# A minibinder against a Xanthocytophaga transcription elongation factor

The target was a transcription elongation factor from Xanthocytophaga, possibly a single domain of it.

Target sequence: MELTEYKKQIIQSCRKALEASEQVTQQTITQRITDATDSDEEGWSDKYESKDEEMIEDNRQLEPHMDFLRQELVQLDGIDEVAINAEVGKWAVVITDSIHFFIGVSTPFKVNGEDFMAISTNAPIYSVMKGKKEGDKFSFNGKNYKIKQVF

Starting binder sequence: MSARFRARFQLAAQLLNYLQSRGPGSENAERLADLMEKLLRIASGEISPAEAAEEIERILAGLAEILERERERERERER

This is the structural model for those sequences.
Amino acid sequence: MELTEYKKQIIQSCRKALEASEQVTQQTITQRITDATDSDEEGWSDKYESKDEEMIEDNRQLEPHMDFLRQELVQLDGIDEVAINAEVGKWAVVITDSIHFFIGVSTPFKVNGEDFMAISTNAPIYSVMKGKKEGDKFSFNGKNYKIKQVF
Amino acid sequence: MSARFRARFQLAAQLLNYLQSRGPGSENAERLADLMEKLLRIASGEISPAEAAEEIERILAGLAEILERERERERERER
């Protein structure tokens, strides 16, 4: 498989994983709304309005990371899939002797049975691999990684 | 592993990323890095499926505590 085709496949698999995470989080919000409307046999008075306000407040706690997740999906849509990187940086793929990484967003995913972990540039493990190239090594929390390929 | 485990794993990764993006205070930075390492052990298959299922719930609990404390700090600052 050509390297640019492989990178496109990696990005697509990452996108599917983020979309699945968005759907699960949205379903959690929907379930909380449904639970509020299925409340007890009591009338529709101020009690139901109060429960609706509590469910709205709970959903507001989830909304900030939903916004963040949606921003990550927008970022993925804007990347140049044909770009091949020589060193670890944003939107690079990092093949190691252990799990592989994709830099820019955060989600676990698989490509052709191989384990990948998308990590954001805010992750501490990115700080220790940033700028490294094929053949380089890095360590994170006592574990050593050898970089086999960057693209 | 179950569909539920995969969903919880994805949620943990997203919450961890969200909290890291907000620039946690120094007291939470080490804790978030530790939780990241544990998440990576699950992702790499270094622990058994039964251990992974238990560990992901502990990671989620830790992330929820950090999120709750950040909410409390924001409310106190708005007073």

All structures and effects described here were computed with a structural model and remain unverified by experiment.

## Helices 1 and 2 against the target's C-terminal region

The L40Q variant was predicted to be a far weaker binder than the starting design, our first template. In helix 2, L40 had packed against the target's M117 and F140; with glutamine, no reliable complex emerged. A polar amide probably suited this oily surface poorly, so L40 stayed.

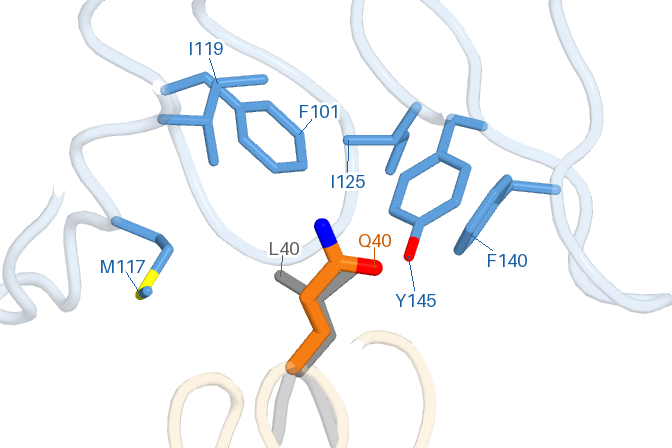
L40Q, laid onto the earlier design's pose, with the old side chain gray, the new one orange and target residues, including M117 and F140, blue. Dashes in these pictures mark polar contacts in a single prediction; a bond that most other predictions lack is treated as absent in the text.

For A33F with M36V, also in helix 2, the prediction was a large loss of affinity. A33 had grazed the target's P124, F140 and N141, while M36 lay against its I119 and F140. The variant could not be placed with confidence and was dropped. The ring may have crowded the interface, or valine fallen short.

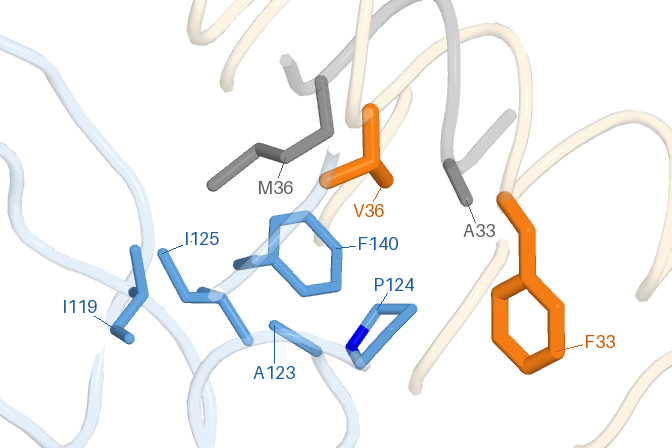
A33F and M36V beside the target's I119, P124 and F140.

With A13D and E37Q, the binder was modelled to grip far worse. A13, in helix 1, had hydrogen-bonded through its backbone to the target's S106, and E37, in helix 2, had rested on its N141. Again there was no convincing pose, and neither mutation was kept. Burying a charge at 13 could be costly, although the pairing left the cause open.

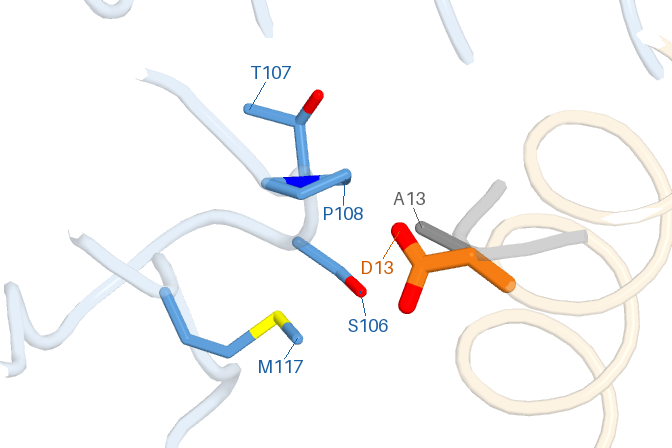
A13D near the target's S106, T107, P108 and M117.

M36E appeared favorable to predicted binding and became the template. Methionine had contacted the target's I119 and F140; glutamate kept F140 and traded I119 for A123, P124 and I125. Its methylenes could presumably still pack while its carboxylate approached the exposed backbone there.

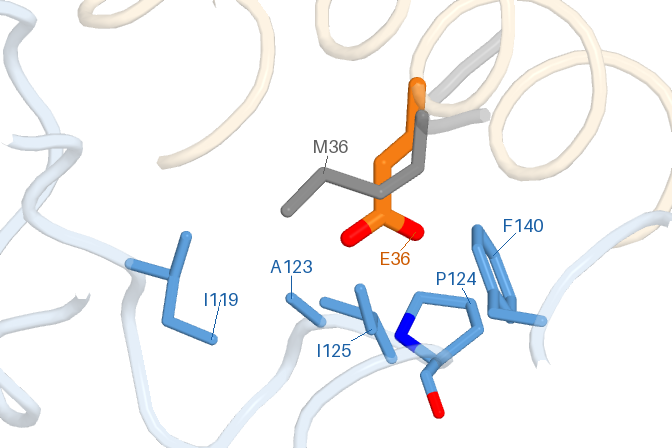
M36E among the target's I119, A123, P124, I125 and F140.

## The loop, helix 3 and the far end of helix 1

For E46L with R71T, we expected weaker binding than the template's. The binder's loop residue E46 had formed a salt bridge with the target's K143, which leucine only brushed. In helix 3, R71 had just reached the target's L62, and threonine made no lasting contact. Either loss might have mattered, and the template stood.

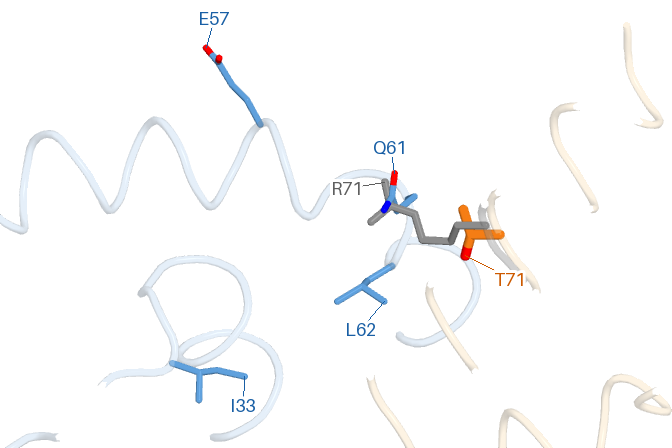
R71T near the target's E57, Q61 and L62.

Were N17D and Q20L adopted, the model said, the target would be held more tightly, and both were carried forward. In helix 1, N17 had packed on the target's F68 and S106 and hydrogen-bonded to its E72 and S120. Aspartate kept the packing and the S120 bond and added one to N122, despite now facing a like charge in E72. Leucine at 20 settled on the target's N122 and P124, which glutamine had only skimmed.

The binder's E36 and R71 also gained hydrogen bonds to the target backbone, at I125 and Q61 respectively. The benefit could not be divided between the mutations.

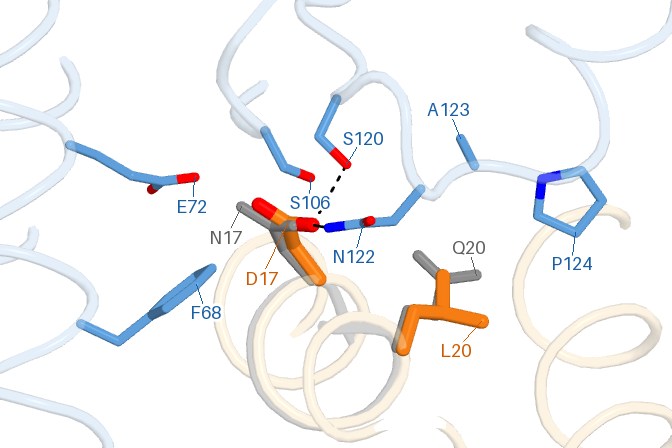
N17D and Q20L with the target's F68, E72, S120, N122 and P124.

The design carrying Y18F and L20Q was a weaker predicted binder than the template and was set aside. Phenylalanine kept tyrosine's packing on the target's P64 and F68 and added H65. Glutamine at 20 retained the target's N122 but lost P124, and the binder's R71 lost its backbone bond. Leucine may suit the proline ring better, but the missing tyrosine hydroxyl could also have counted.

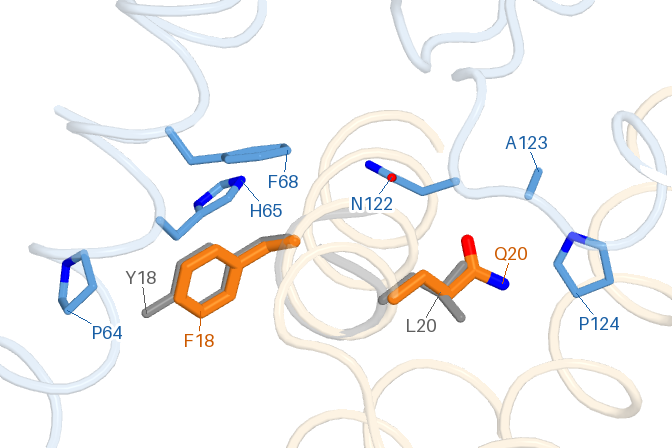
Y18F and L20Q beside the target's P64, H65, F68, N122 and P124.

For E46L alone, the prediction was essentially no change in affinity, and it was not adopted. The salt bridge to the target's K143 disappeared, as did one between the binder's R75 and the target's E57. Exposed ion pairs compete with water and often contribute little. This cast suspicion on R71T in the earlier pair, though the template had since changed.

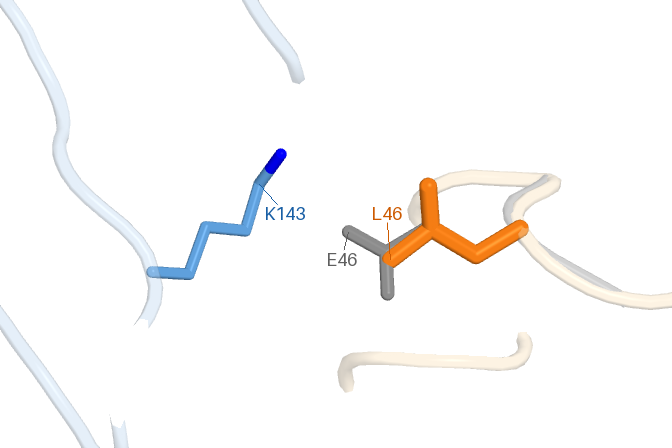
E46L next to the target's K143.

With L15I and E46A, the computed grip was worse, so neither was retained. L15, in helix 1, had packed on the target's H65; isoleucine lost that contact, and alanine at 46 lost K143. The binder's D17 and R71 also gave up hydrogen bonds to the target's N122 and Q61. Since the salt bridge had seemed dispensable, the altered branching at 15 was a plausible, unproven cause.

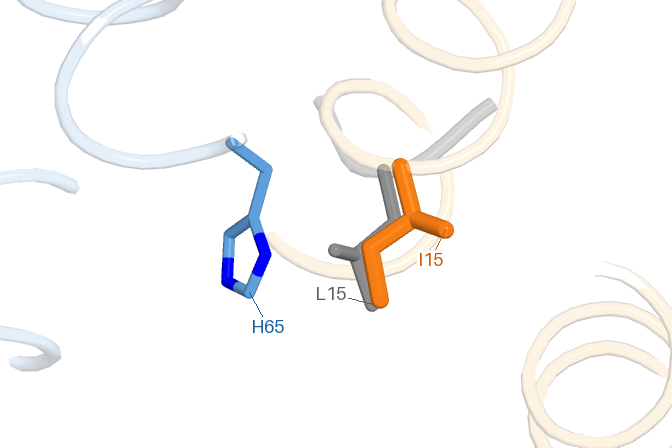
L15I beside the target's H65.

## Helix 2 and the target's strands

N28T with A43F, both in helix 2, seemed favorable to binding in the model and gave the new template. Position 28 made no steady contact either way. A43 had barely reached the target's I99, D115 and M117, whereas phenylalanine packed against these and also P108 and F116, apparently filling a largely nonpolar space.

The binder's F9, E37 and L40 gained packing on the target's M117, F140 and I99 respectively, while R71 and R75 lost their bonds to its Q61 and E57. The direct new contacts came from F43, but neither mutation was tested alone.

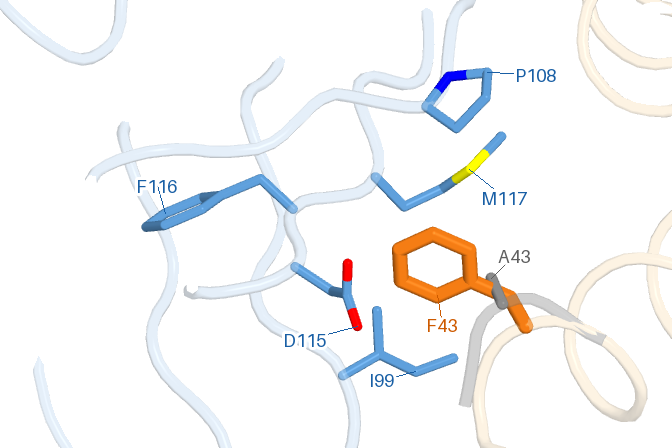
A43F against the target's I99, P108, D115, F116 and M117.

For E37M, we expected binding on par with the template's, and E37 stayed. Glutamate had packed on the target's F140 and N141, and methionine kept only N141. The charge here seemed unnecessary, which pointed tentatively to A13D in the earlier pairing with E37Q.

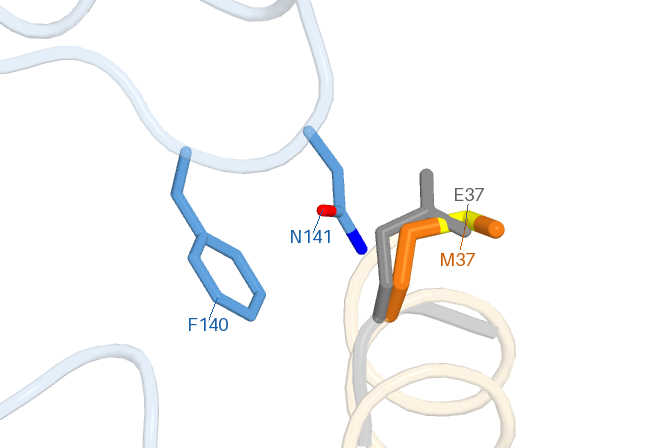
E37M beside the target's F140 and N141.

## Helix 1 near the target's P108, and neighboring sites

Had A13V and D34E been adopted, the predicted hold would have been about equally tight, so the template remained. Valine packed on the target's S106, P108 and M117 in place of alanine's backbone bond to S106, and the binder's Q14 gained contact with the target's L69. In helix 2, glutamate at 34 lost aspartate's faint contact with the target's N141. The added packing brought no net benefit.

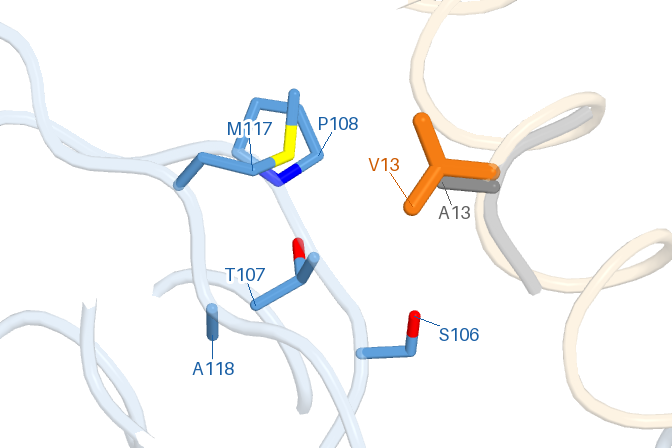
A13V with the target's S106, T107, P108 and M117.

The variant with F5L and A13V was likewise about the same as the template in predicted binding and was not kept. Neither residue at 5 engaged the target steadily. Valine again replaced the backbone bond with packing, now including the target's T107. The binder's D17 gained a hydrogen bond to the target's S106, while E36 lost contact with its A123. Position 13 evidently had room for a small nonpolar group.

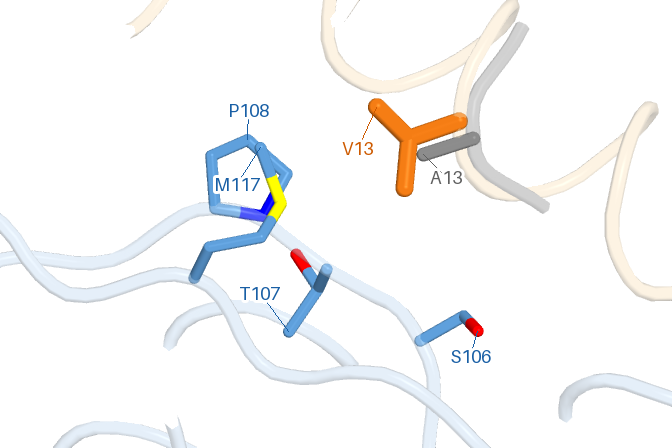
A13V against the target's S106, T107, P108 and M117.

For Q10V with E54R, the predicted affinity was essentially unchanged, and neither went forward. Q10 had hydrogen-bonded to the target's T107 and A17 backbone while packing on its S21 and P108; valine kept only the packing. Position 54, in helix 3, stayed clear of the target. Those hydrogen bonds perhaps did little more than repay the cost of shedding water.

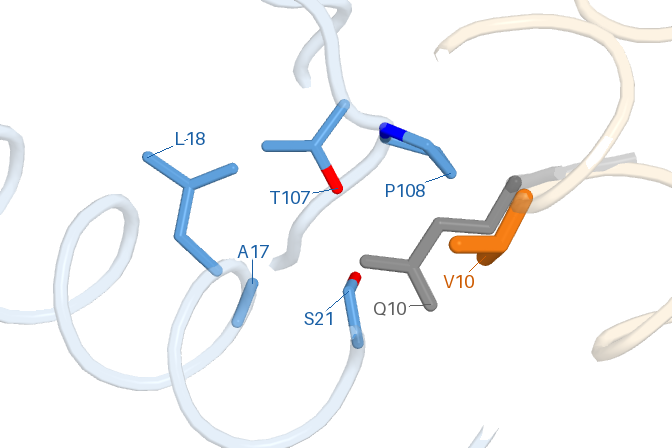
Q10V near the target's A17, S21, T107 and P108.

With L11N and E36D, the modelled grip was worse, and the template stood. L11 had packed on the target's H65, which asparagine scarcely met. Aspartate at 36 kept only the target's P124, losing A123, I125, F140 and the I125 backbone bond. The binder's L15, L20 and E37 also lost packing on H65, P124 and F140 respectively. Aspartate, like valine before it, may have been too short, though both came with a second mutation.

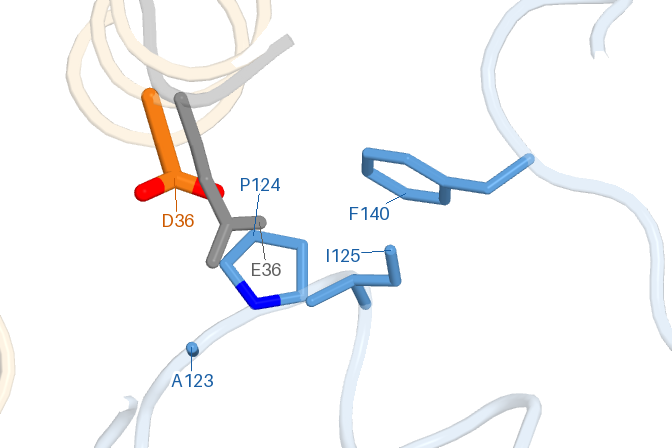
E36D beside the target's A123, P124, I125 and F140.

Q10V with S44A appeared inconsequential for predicted binding and was not adopted. Valine again lost glutamine's hydrogen bonds, this time keeping only the target's P108, while the binder's Q14 picked up the target's L69. In helix 2, alanine at 44 packed on the target's I99 as serine had, suggesting that the hydroxyl was dispensable.

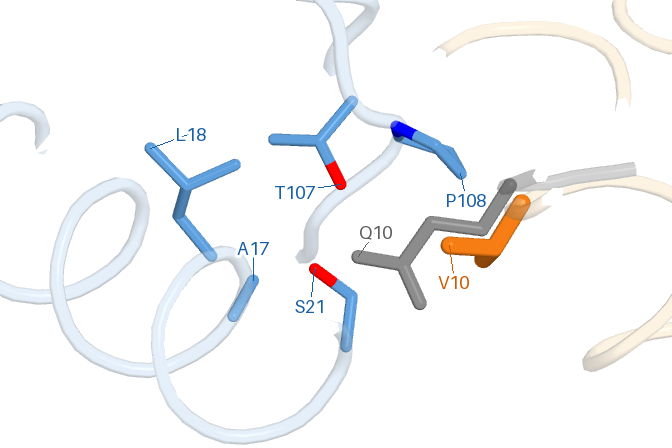
Q10V with the target's A17, S21, T107 and P108.

## What this target wants

The best design carried N17D, Q20L, N28T, M36E and A43F. It was predicted to bind far better than the starting design, with a confidently modelled interface.

Final binder sequence: MSARFRARFQLAAQLLDYLLSRGPGSETAERLADLEEKLLRIFSGEISPAEAAEEIERILAGLAEILERERERERERER

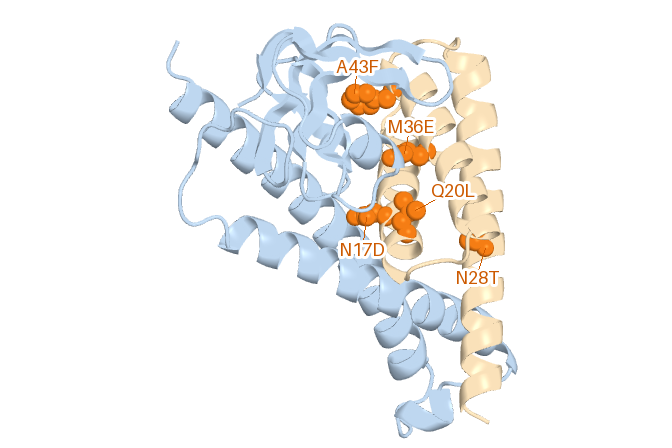
The whole final complex, with the target pale blue, the binder pale orange and the side chains that differ from the start as orange spheres.

On helix 2, the predictions favored leucine at 40 against the target's I99, I125 and F140, and a long side chain at 36, best of those tried a glutamate reaching the I125 backbone. They also favored the design with an aromatic ring at 43, across the target's I99, P108 and M117.

On helix 1, the preferred combination had aspartate at 17 bonding to the target's S120 and N122, leucine at 20 on its P124, tyrosine at 18 on its P64 and F68, and leucines at 11 and 15 on its H65. Position 13 accepted alanine or valine, and the polar groups at 10, 37, 44 and 46 appeared optional.

The clearest thing to avoid was a polar glutamine at 40. On the weaker evidence of paired mutations, the predictions also discouraged a charge at 13, bulk at 33, shortening 36 or 71, and disturbing the leucines on the target's H65 and P124.